The target is a recombinase family protein from Chitinophaga.

Target sequence, possibly a single domain: MKIADLYIRARCDDPARQKLMEQLQEKELEEYCIANNIKIRAKVIDNCSAGNFDRPGWSEYYDRLVSSTVWPDLILFTTWDRFTRNLENFLIVKSNLDRMQITAKAIKTNIFLEAAIRTWRSKEL

Starting nanobody, numbered sequentially along the chain: QVQLQESGGGLVQAGGSLRLSCKASGIDITRYYMTWYRQAPGKERELVALINKSGTSSTVDSVKGRFTISRDNVQNTVYLEMNNLKPEDTAVYYCNAFDESRGRDYWGQGTQVTVSS

Modelled complex:
């Protein structure tokens, strides 16, 4: 049975709406984990922009991962833009997580980020 | 031009039901967080229900089990099914489209719901 940590990020001016937006991400991630026989270990909630990895929730969480000897198999989020909108930051984070044998995965396709990754991969061939 | 047009409001007795519609033009509702808000006389506008871009939905606790938000992507229309209506549900109901990436809201003109005791 794989073990996952969930990463949830929502931002808006209305606190009640933000709460529901976060709850819906959590619900979707929980349903995915049940459907795929994945155990949830932790939930990390962040409400800042995805332009870099200067995020309080993620930064604190990542520091705990680096100092730990117990890691999840997966870090799950709803779409890639929850995790990053910057391809260079994505590759740096992915490289570090790969060394810890942690897979970062979106449960839904983000067409914008996926198109950028496909373009980058085409240039490598 | 973005337009949200609510309909389906009216006068109903307590315990009754109504279905509100919000027809959108100028946007694709699947690219937005679609929300119903309401405003009773002398009160602040309050959130009632939200449906995200992928169609997963939730309601606030005060209407849980009585109200359901849904959408029809082909008709580009959002619905609010309201059951077991109470006098405290009396308000103007507004449809809202929220663009999270730009922090931008689009509002409808509202539809009156009046629940008599």
């Amino acid at each position: 049975m794989k073990i996952a940590d969930l990463y949830i990020r929502a931002r808006c001016d209305d606190p009640a709406r933000q709460k529901l937006m976060e709850q819906l991400q959590e619900k979707e991630l929980e349903e995915y984990c049940i459907a795929n026989n994945i155990k949830i270990r932790a939930k990390v909630i962040d409400n800042c922009s995805a332009g870099n990895f200067d995020r309080p929730g993620w930064s604190e969480y990542y520091d705990r991962l680096v100092s730990s000897t117990v890691w999840p198999d997966l870090i799950l989020f709803t779409t890639w833009d929850r995790f990053t909108r910057n391809l260079e930051n994505f590759l740096i984070v992915k490289s570090n997580l790969d060394r810890m044998q942690i897979t970062a995965k979106a449960i839904k396709t983000n067409i914008f980020l996926e198109a950028a990754i496909r373009t980058w991969r085409s240039k490598e061939l | 031009q973005v337009q949200l047009q609510e309909s389906g409001g009216g006068l109903v007795q307590a315990g009754g039901s109504l279905r509100l519609s919000c027809k959108a033009s100028g946007i694709d509702i699947t690219r937005y967080y679609m929300t119903w808000y309401r405003q009773a006389p002398g009160k602040e506008r309050e959130l009632v229900a939200l449906i995200n871009k992928s169609g997963t939905s939730s309601t606030v606790d005060s209407v849980k089990g009585r109200f359901t938000i849904s959408r029809d992507n082909v008709q580009n229309t959002v619905y609010l099914e309201m059951n077991n209506l109470k006098p405290e549900d009396t308000a103007v109901y507004y449809c809202n489209a929220f663009d999270e990436s730009r922090g931008r809201d689009y509002w409808g003109q509202g539809t009156q719901v009046t629940v008599s005791s």

Every structure and effect described here is a prediction, and none rests on a binding measurement.

## Variant 1: N52->G/S101->P

Binder N52, in CDR2, lies against target L24 and hydrogen-bonds to E28, while S101, in CDR3, grazes target R85. Replacing both is expected to hurt, so the starting design remains the parent sequence. G52 loses the hydrogen bond and hardly reaches L24, and P101 only brushes target R11. The missing side chain at 52 is a plausible cause, although proline may also constrain CDR3.

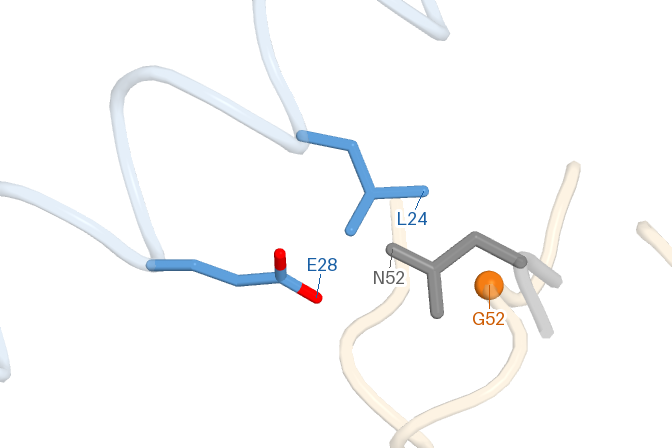
N52->G beside target L24 and E28, with the old side chain in gray, the new one in orange and target residues in blue. The close-ups each come from a single predicted structure, whose polar contacts are dashed; only those that persist from model to model count as bonds in the text.

## Variant 2: F98->D

The ring of binder F98, in CDR3, rests against target C12, R17 and M21. Predicted affinity decreases sharply with aspartate, and the replacement is dropped. No reliable bound arrangement emerges. In this parent sequence, a small charged group probably cannot make up for the lost aromatic packing.

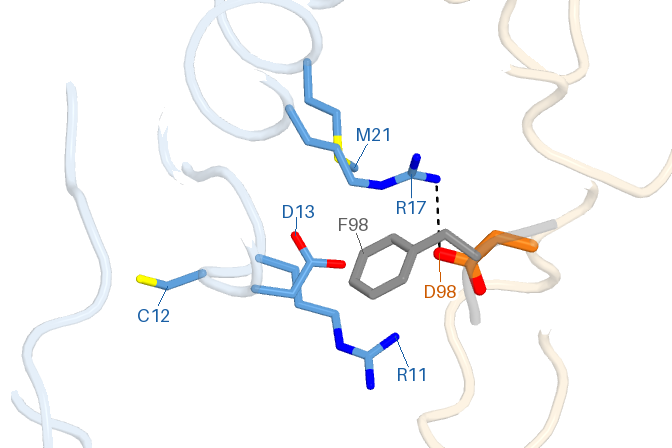
F98->D with target R11, C12, D13, R17 and M21.

## Variant 3: L50->T/S54->F

In CDR2, binder L50 contacts target R17, L20 and L24, and S54 hydrogen-bonds to target E28 and K108. The pair is predicted to be tolerated, without a gain, and is not kept. T50 retains only L20, while F54 trades the hydrogen bonds for packing against target T79 and K108. The new ring contacts may offset the losses.

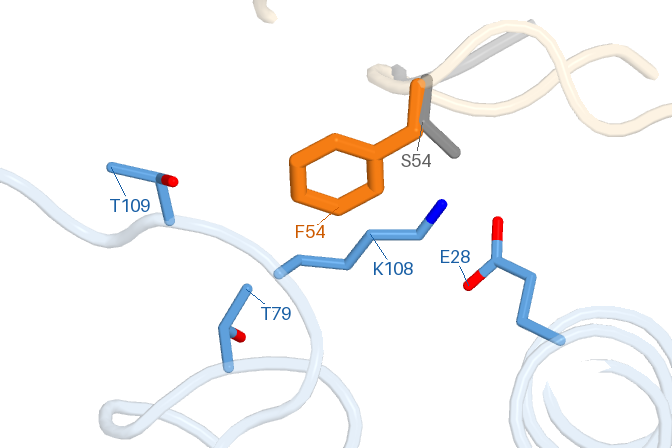
S54->F with target E28, T79, K108 and T109.

## Variant 4: Y33->V/S57->D

Binder Y33, in CDR1, leans on target M21, and S57, in CDR2, lightly touches target L24 and K27. The variant scores below the parent sequence and is discarded. V33 still meets M21 and D57 stays marginal, but binder S54 loses its hydrogen bond to E28 and F98 its contact with M21. These indirect losses may matter, though neither replacement can be singled out.

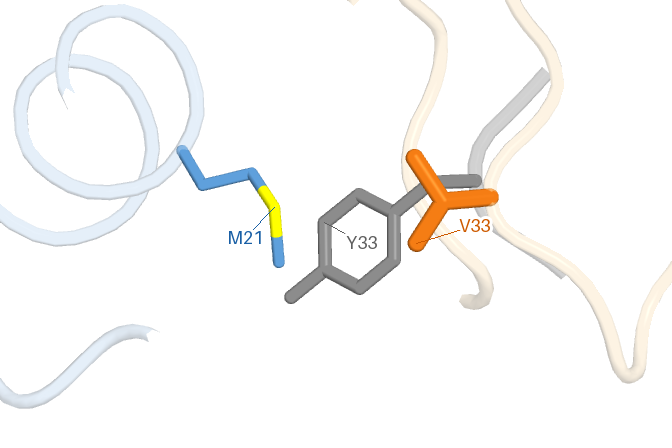
Y33->V beside target M21.

## Variant 5: S58->Q/S101->Q

Binder S58, in CDR2, sits against target L24, and S101 just reaches target R85. With two glutamines, predicted affinity is essentially unchanged, and the parent sequence stays. Q58 contacts target L20 and L24 and hydrogen-bonds to Q23, while Q101 hydrogen-bonds to R85. The added bonds may do little more than repay the cost of immobilizing flexible side chains.

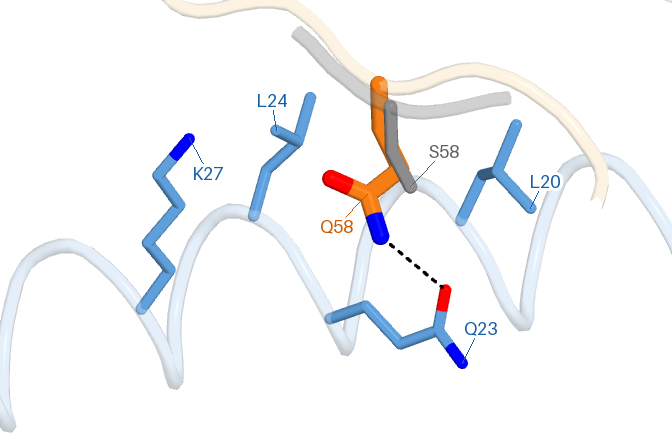
S58->Q with target L20, Q23, L24 and K27.

## Variant 6: S54->P/T59->N

Binder S54 hydrogen-bonds to target E28 and K108, whereas T59, also in CDR2, only skims target L20. The combination is predicted to be damaging and is set aside. P54 touches K108 without either bond, N59 remains peripheral, and binder T56 loses its packing against E28. Since variant 3 gives up the same bonds at no net cost, proline's backbone restriction or lack of compensating contacts may contribute.

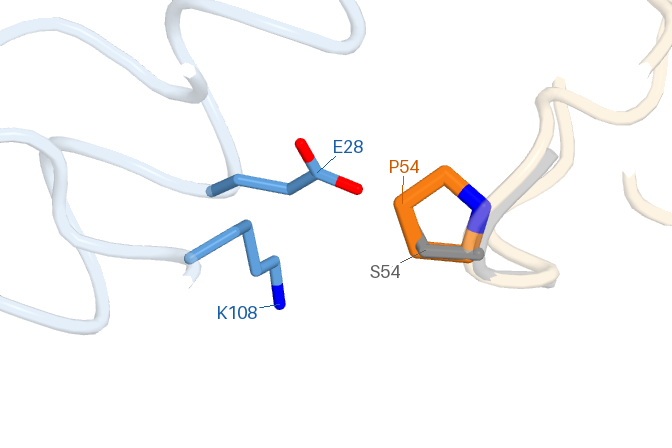
S54->P with target E28 and K108.

## Variant 7: S101->D

Binder S101 makes only a faint contact with R85, in a target loop. Aspartate scores level with the parent sequence and is not adopted. D101 forms a salt bridge with R85 but also approaches the negative charge of target D81, so attraction and repulsion may cancel.

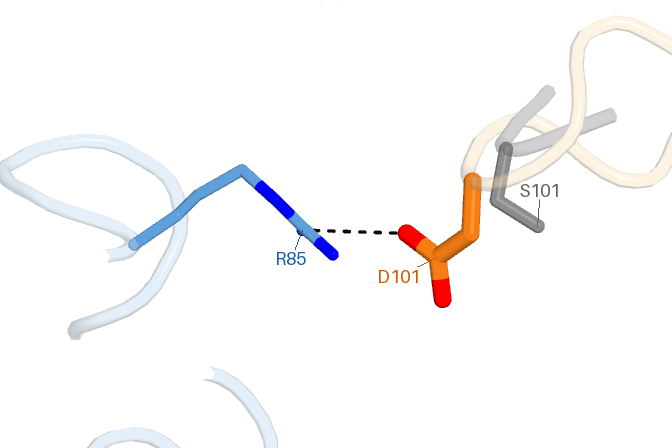
S101->D beside target R85.

## Variant 8: T56->Y/S58->G

In CDR2, binder T56 contacts target K27 and hydrogen-bonds to E28, while S58 meets target L24. These replacements are expected to help, and the variant becomes the parent sequence. Y56 extends along the target helix over K27, E28 and E31, hydrogen-bonding to E31. G58 makes little contact, and binder N52 loses its bond to E28. The broad tyrosine ring probably supplies the gain, perhaps with room provided by glycine, but the two are not tested separately.

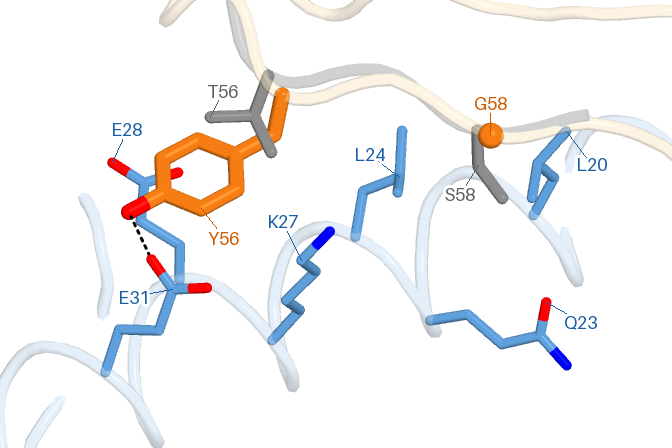
T56->Y/S58->G with target L20, Q23, L24, K27, E28 and E31.

## Variant 9: Y33->N/L50->F

Binder Y33 covers target M21, and L50 now lies against target R17 and L20. The variant scores far below the parent sequence and is abandoned. Its placement on the target is too uncertain to assign contacts. Asparagine may be too polar for M21, or phenylalanine too bulky for the space against the helix.

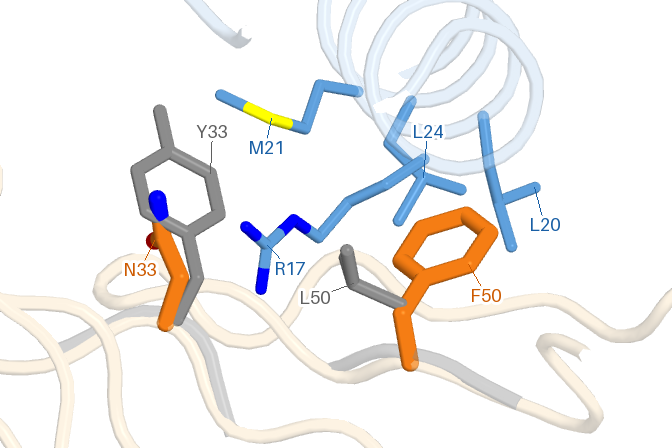
Y33->N/L50->F laid onto the parent sequence's pose, with target R17, L20, M21 and L24.

## Variant 10: D105->Q

Binder D105, in CDR3, forms a salt bridge with target R17. Glutamine is predicted to be tolerated but offers no advantage, so aspartate stays. Q105 hydrogen-bonds to the same arginine, suggesting that a neutral polar partner is sufficient here.

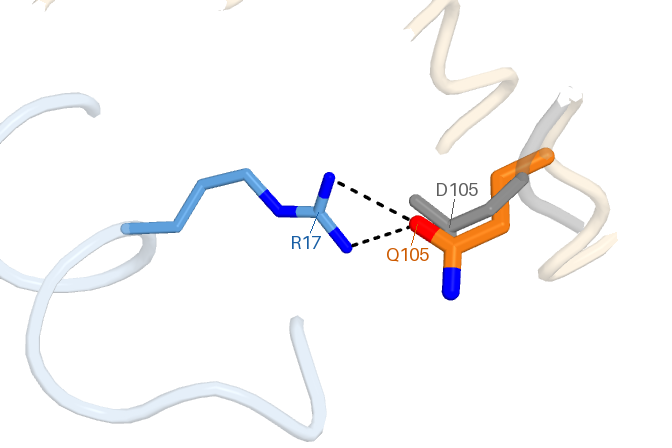
D105->Q beside target R17.

## Variant 11: Y33->I/G103->F

Binder Y33 contacts target M21, while G103, in CDR3, has no consistent partner. Predicted affinity holds about steady, and neither replacement is carried forward. I33 preserves the M21 contact, and F103 reaches target R11, C12, D13 and A50. The contacts do not explain why this added surface brings no net gain.

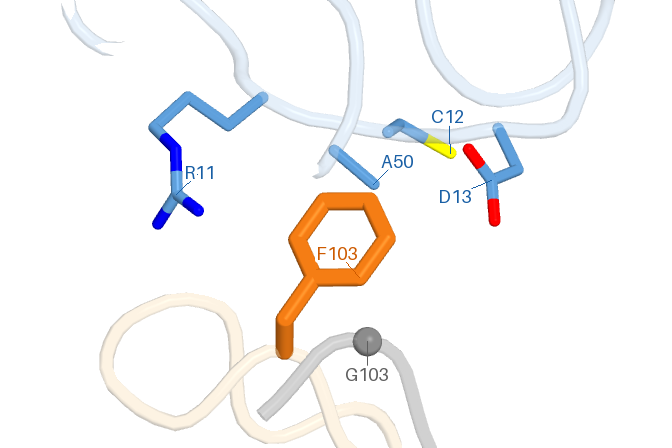
G103->F with target R11, C12, D13 and A50.

## Variant 12: N52->L

In the current parent sequence, binder N52 only grazes target L24 and E28. Predicted affinity increases with leucine, which is retained. L52 settles against target L24 and Q25. Nearby, binder Y33 gains a hydrogen bond to target R82, K53 a salt bridge with D81, and L50 a contact with M21, although F98 and E100 lose theirs with M21. A nonpolar side chain likely suits this patch of helix better than an amide that has lost its hydrogen bond.

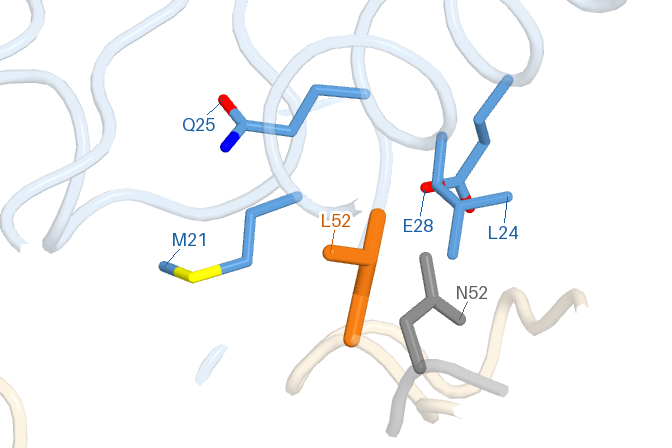
N52->L with target M21, L24, Q25 and E28.

## Variant 13: L52->V

Binder L52 spans target L24 and Q25. Shortening it to valine is expected to hurt, and leucine stays. V52 reaches only L24, while binder Y33 loses its bond to R82 and Y56 its contact with L24. Valine is also nonpolar, so reach and shape appear to matter as well.

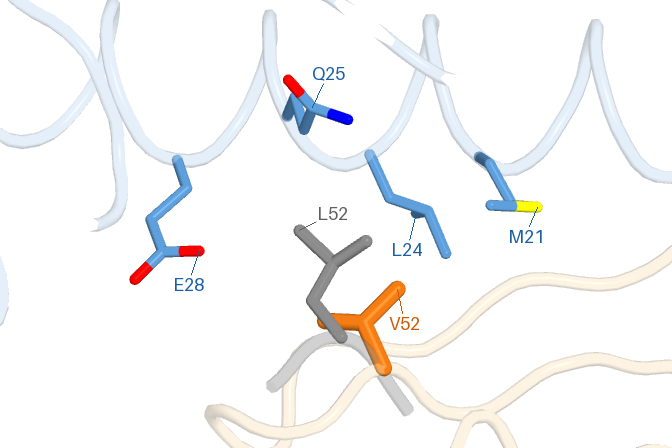
L52->V with target M21, L24, Q25 and E28.

## Variant 14: F98->D/S101->D

Binder F98 now contacts target C12 and R17, and S101 hydrogen-bonds through its backbone to target R11. The two aspartates are predicted to be advantageous and enter the parent sequence. D98 forms a salt bridge with R11, and D101 with target R9, R82 and R85, despite remaining near D81. Binder Y33 gains a hydrogen bond to D81, while framework Y37 and CDR3 N96 lose theirs to target D14 and R17.

An acidic CDR3 plausibly complements this arginine cluster. Yet in the starting design, F98->D alone is predicted to be very damaging and S101->D alone neutral. The aspartates may cooperate, or the intervening CDR2 replacements may make the ring dispensable, as F98 has already lost its M21 contact.

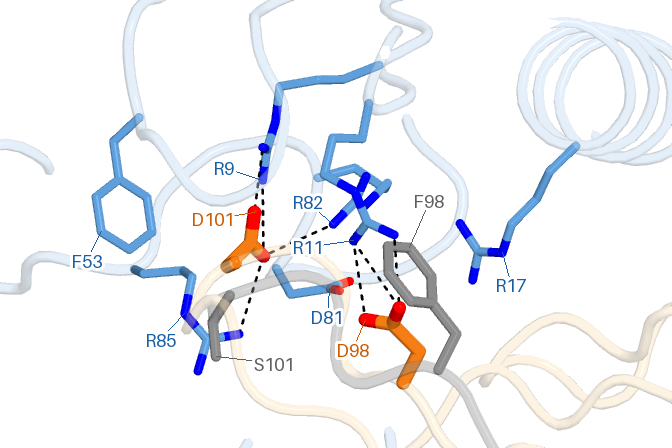
F98->D/S101->D with target R9, R11, R17, F53, D81, R82 and R85.

## Variant 15: L52->Y/S57->V

Binder L52 now fits against target M21, L24 and Q25, while S57 lightly touches L24. Predicted affinity decreases steeply, and the parent sequence stands. The model finds no dependable binding mode. Tyrosine may overfill the space that leucine occupies, although an effect of V57 cannot be excluded.

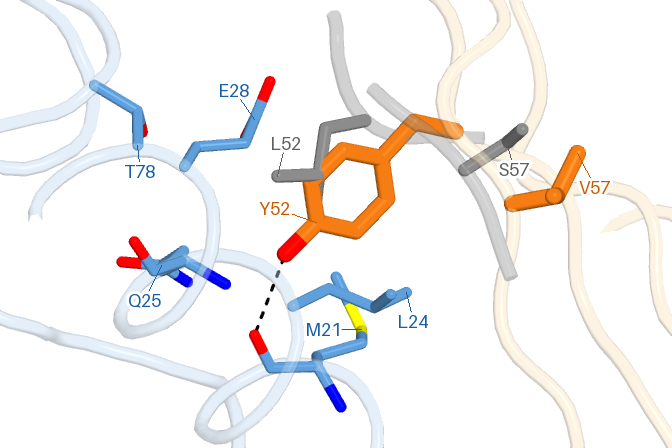
L52->Y/S57->V with target M21, L24, Q25, E28 and T78.

## Final design

Variant 14 is the best design, carrying N52->L/T56->Y/S58->G/F98->D/S101->D. It scores far above the starting nanobody, and its interface is predicted with confidence.

Final sequence: QVQLQESGGGLVQAGGSLRLSCKASGIDITRYYMTWYRQAPGKERELVALILKSGYSGTVDSVKGRFTISRDNVQNTVYLEMNNLKPEDTAVYYCNADDEDRGRDYWGQGTQVTVSS

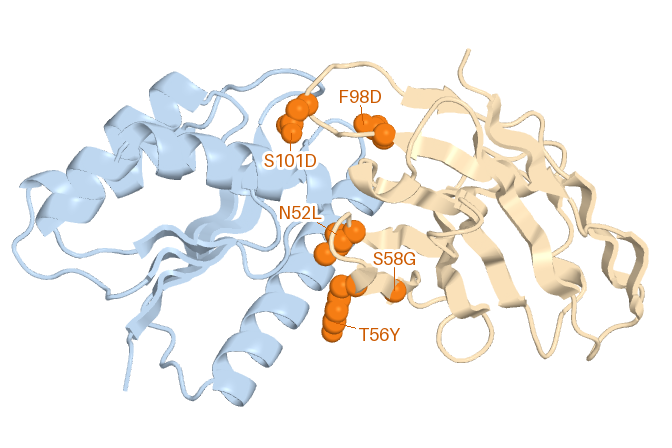
The final complex, with the target in pale blue, the binder in pale orange and side chains that differ from the start as orange spheres.

## What the target wants from a binder

Along the target helix bearing L20, M21 and L24, the predictions favor well-fitted nonpolar side chains. Binder L47 and L50 cover this face, and leucine is the best residue tried at 52. Further along, they favor Y56, introduced with G58, lying over target K27, E28 and E31. Binder Y33 links target M21 to D81 and R82, supported by a salt bridge from K53 to D81.

At target R9, R11, R17, R82 and R85, the predictions favor an acidic CDR3, with binder D98, D99, E100 and D101 all forming salt bridges. That preference depends on context, as the gain appears only with D98 and D101 together on the remodelled CDR2.

The predictions disfavor valine at binder position 52 and an isolated F98->D in the starting design. Paired replacements also suggest avoiding glycine or tyrosine at 52, proline at 54 or 101, and Y33->V/S57->D or Y33->N/L50->F, although individual responsibility is unresolved. Extra contacts from Q58 or F103 bring no predicted gain in the combinations tried.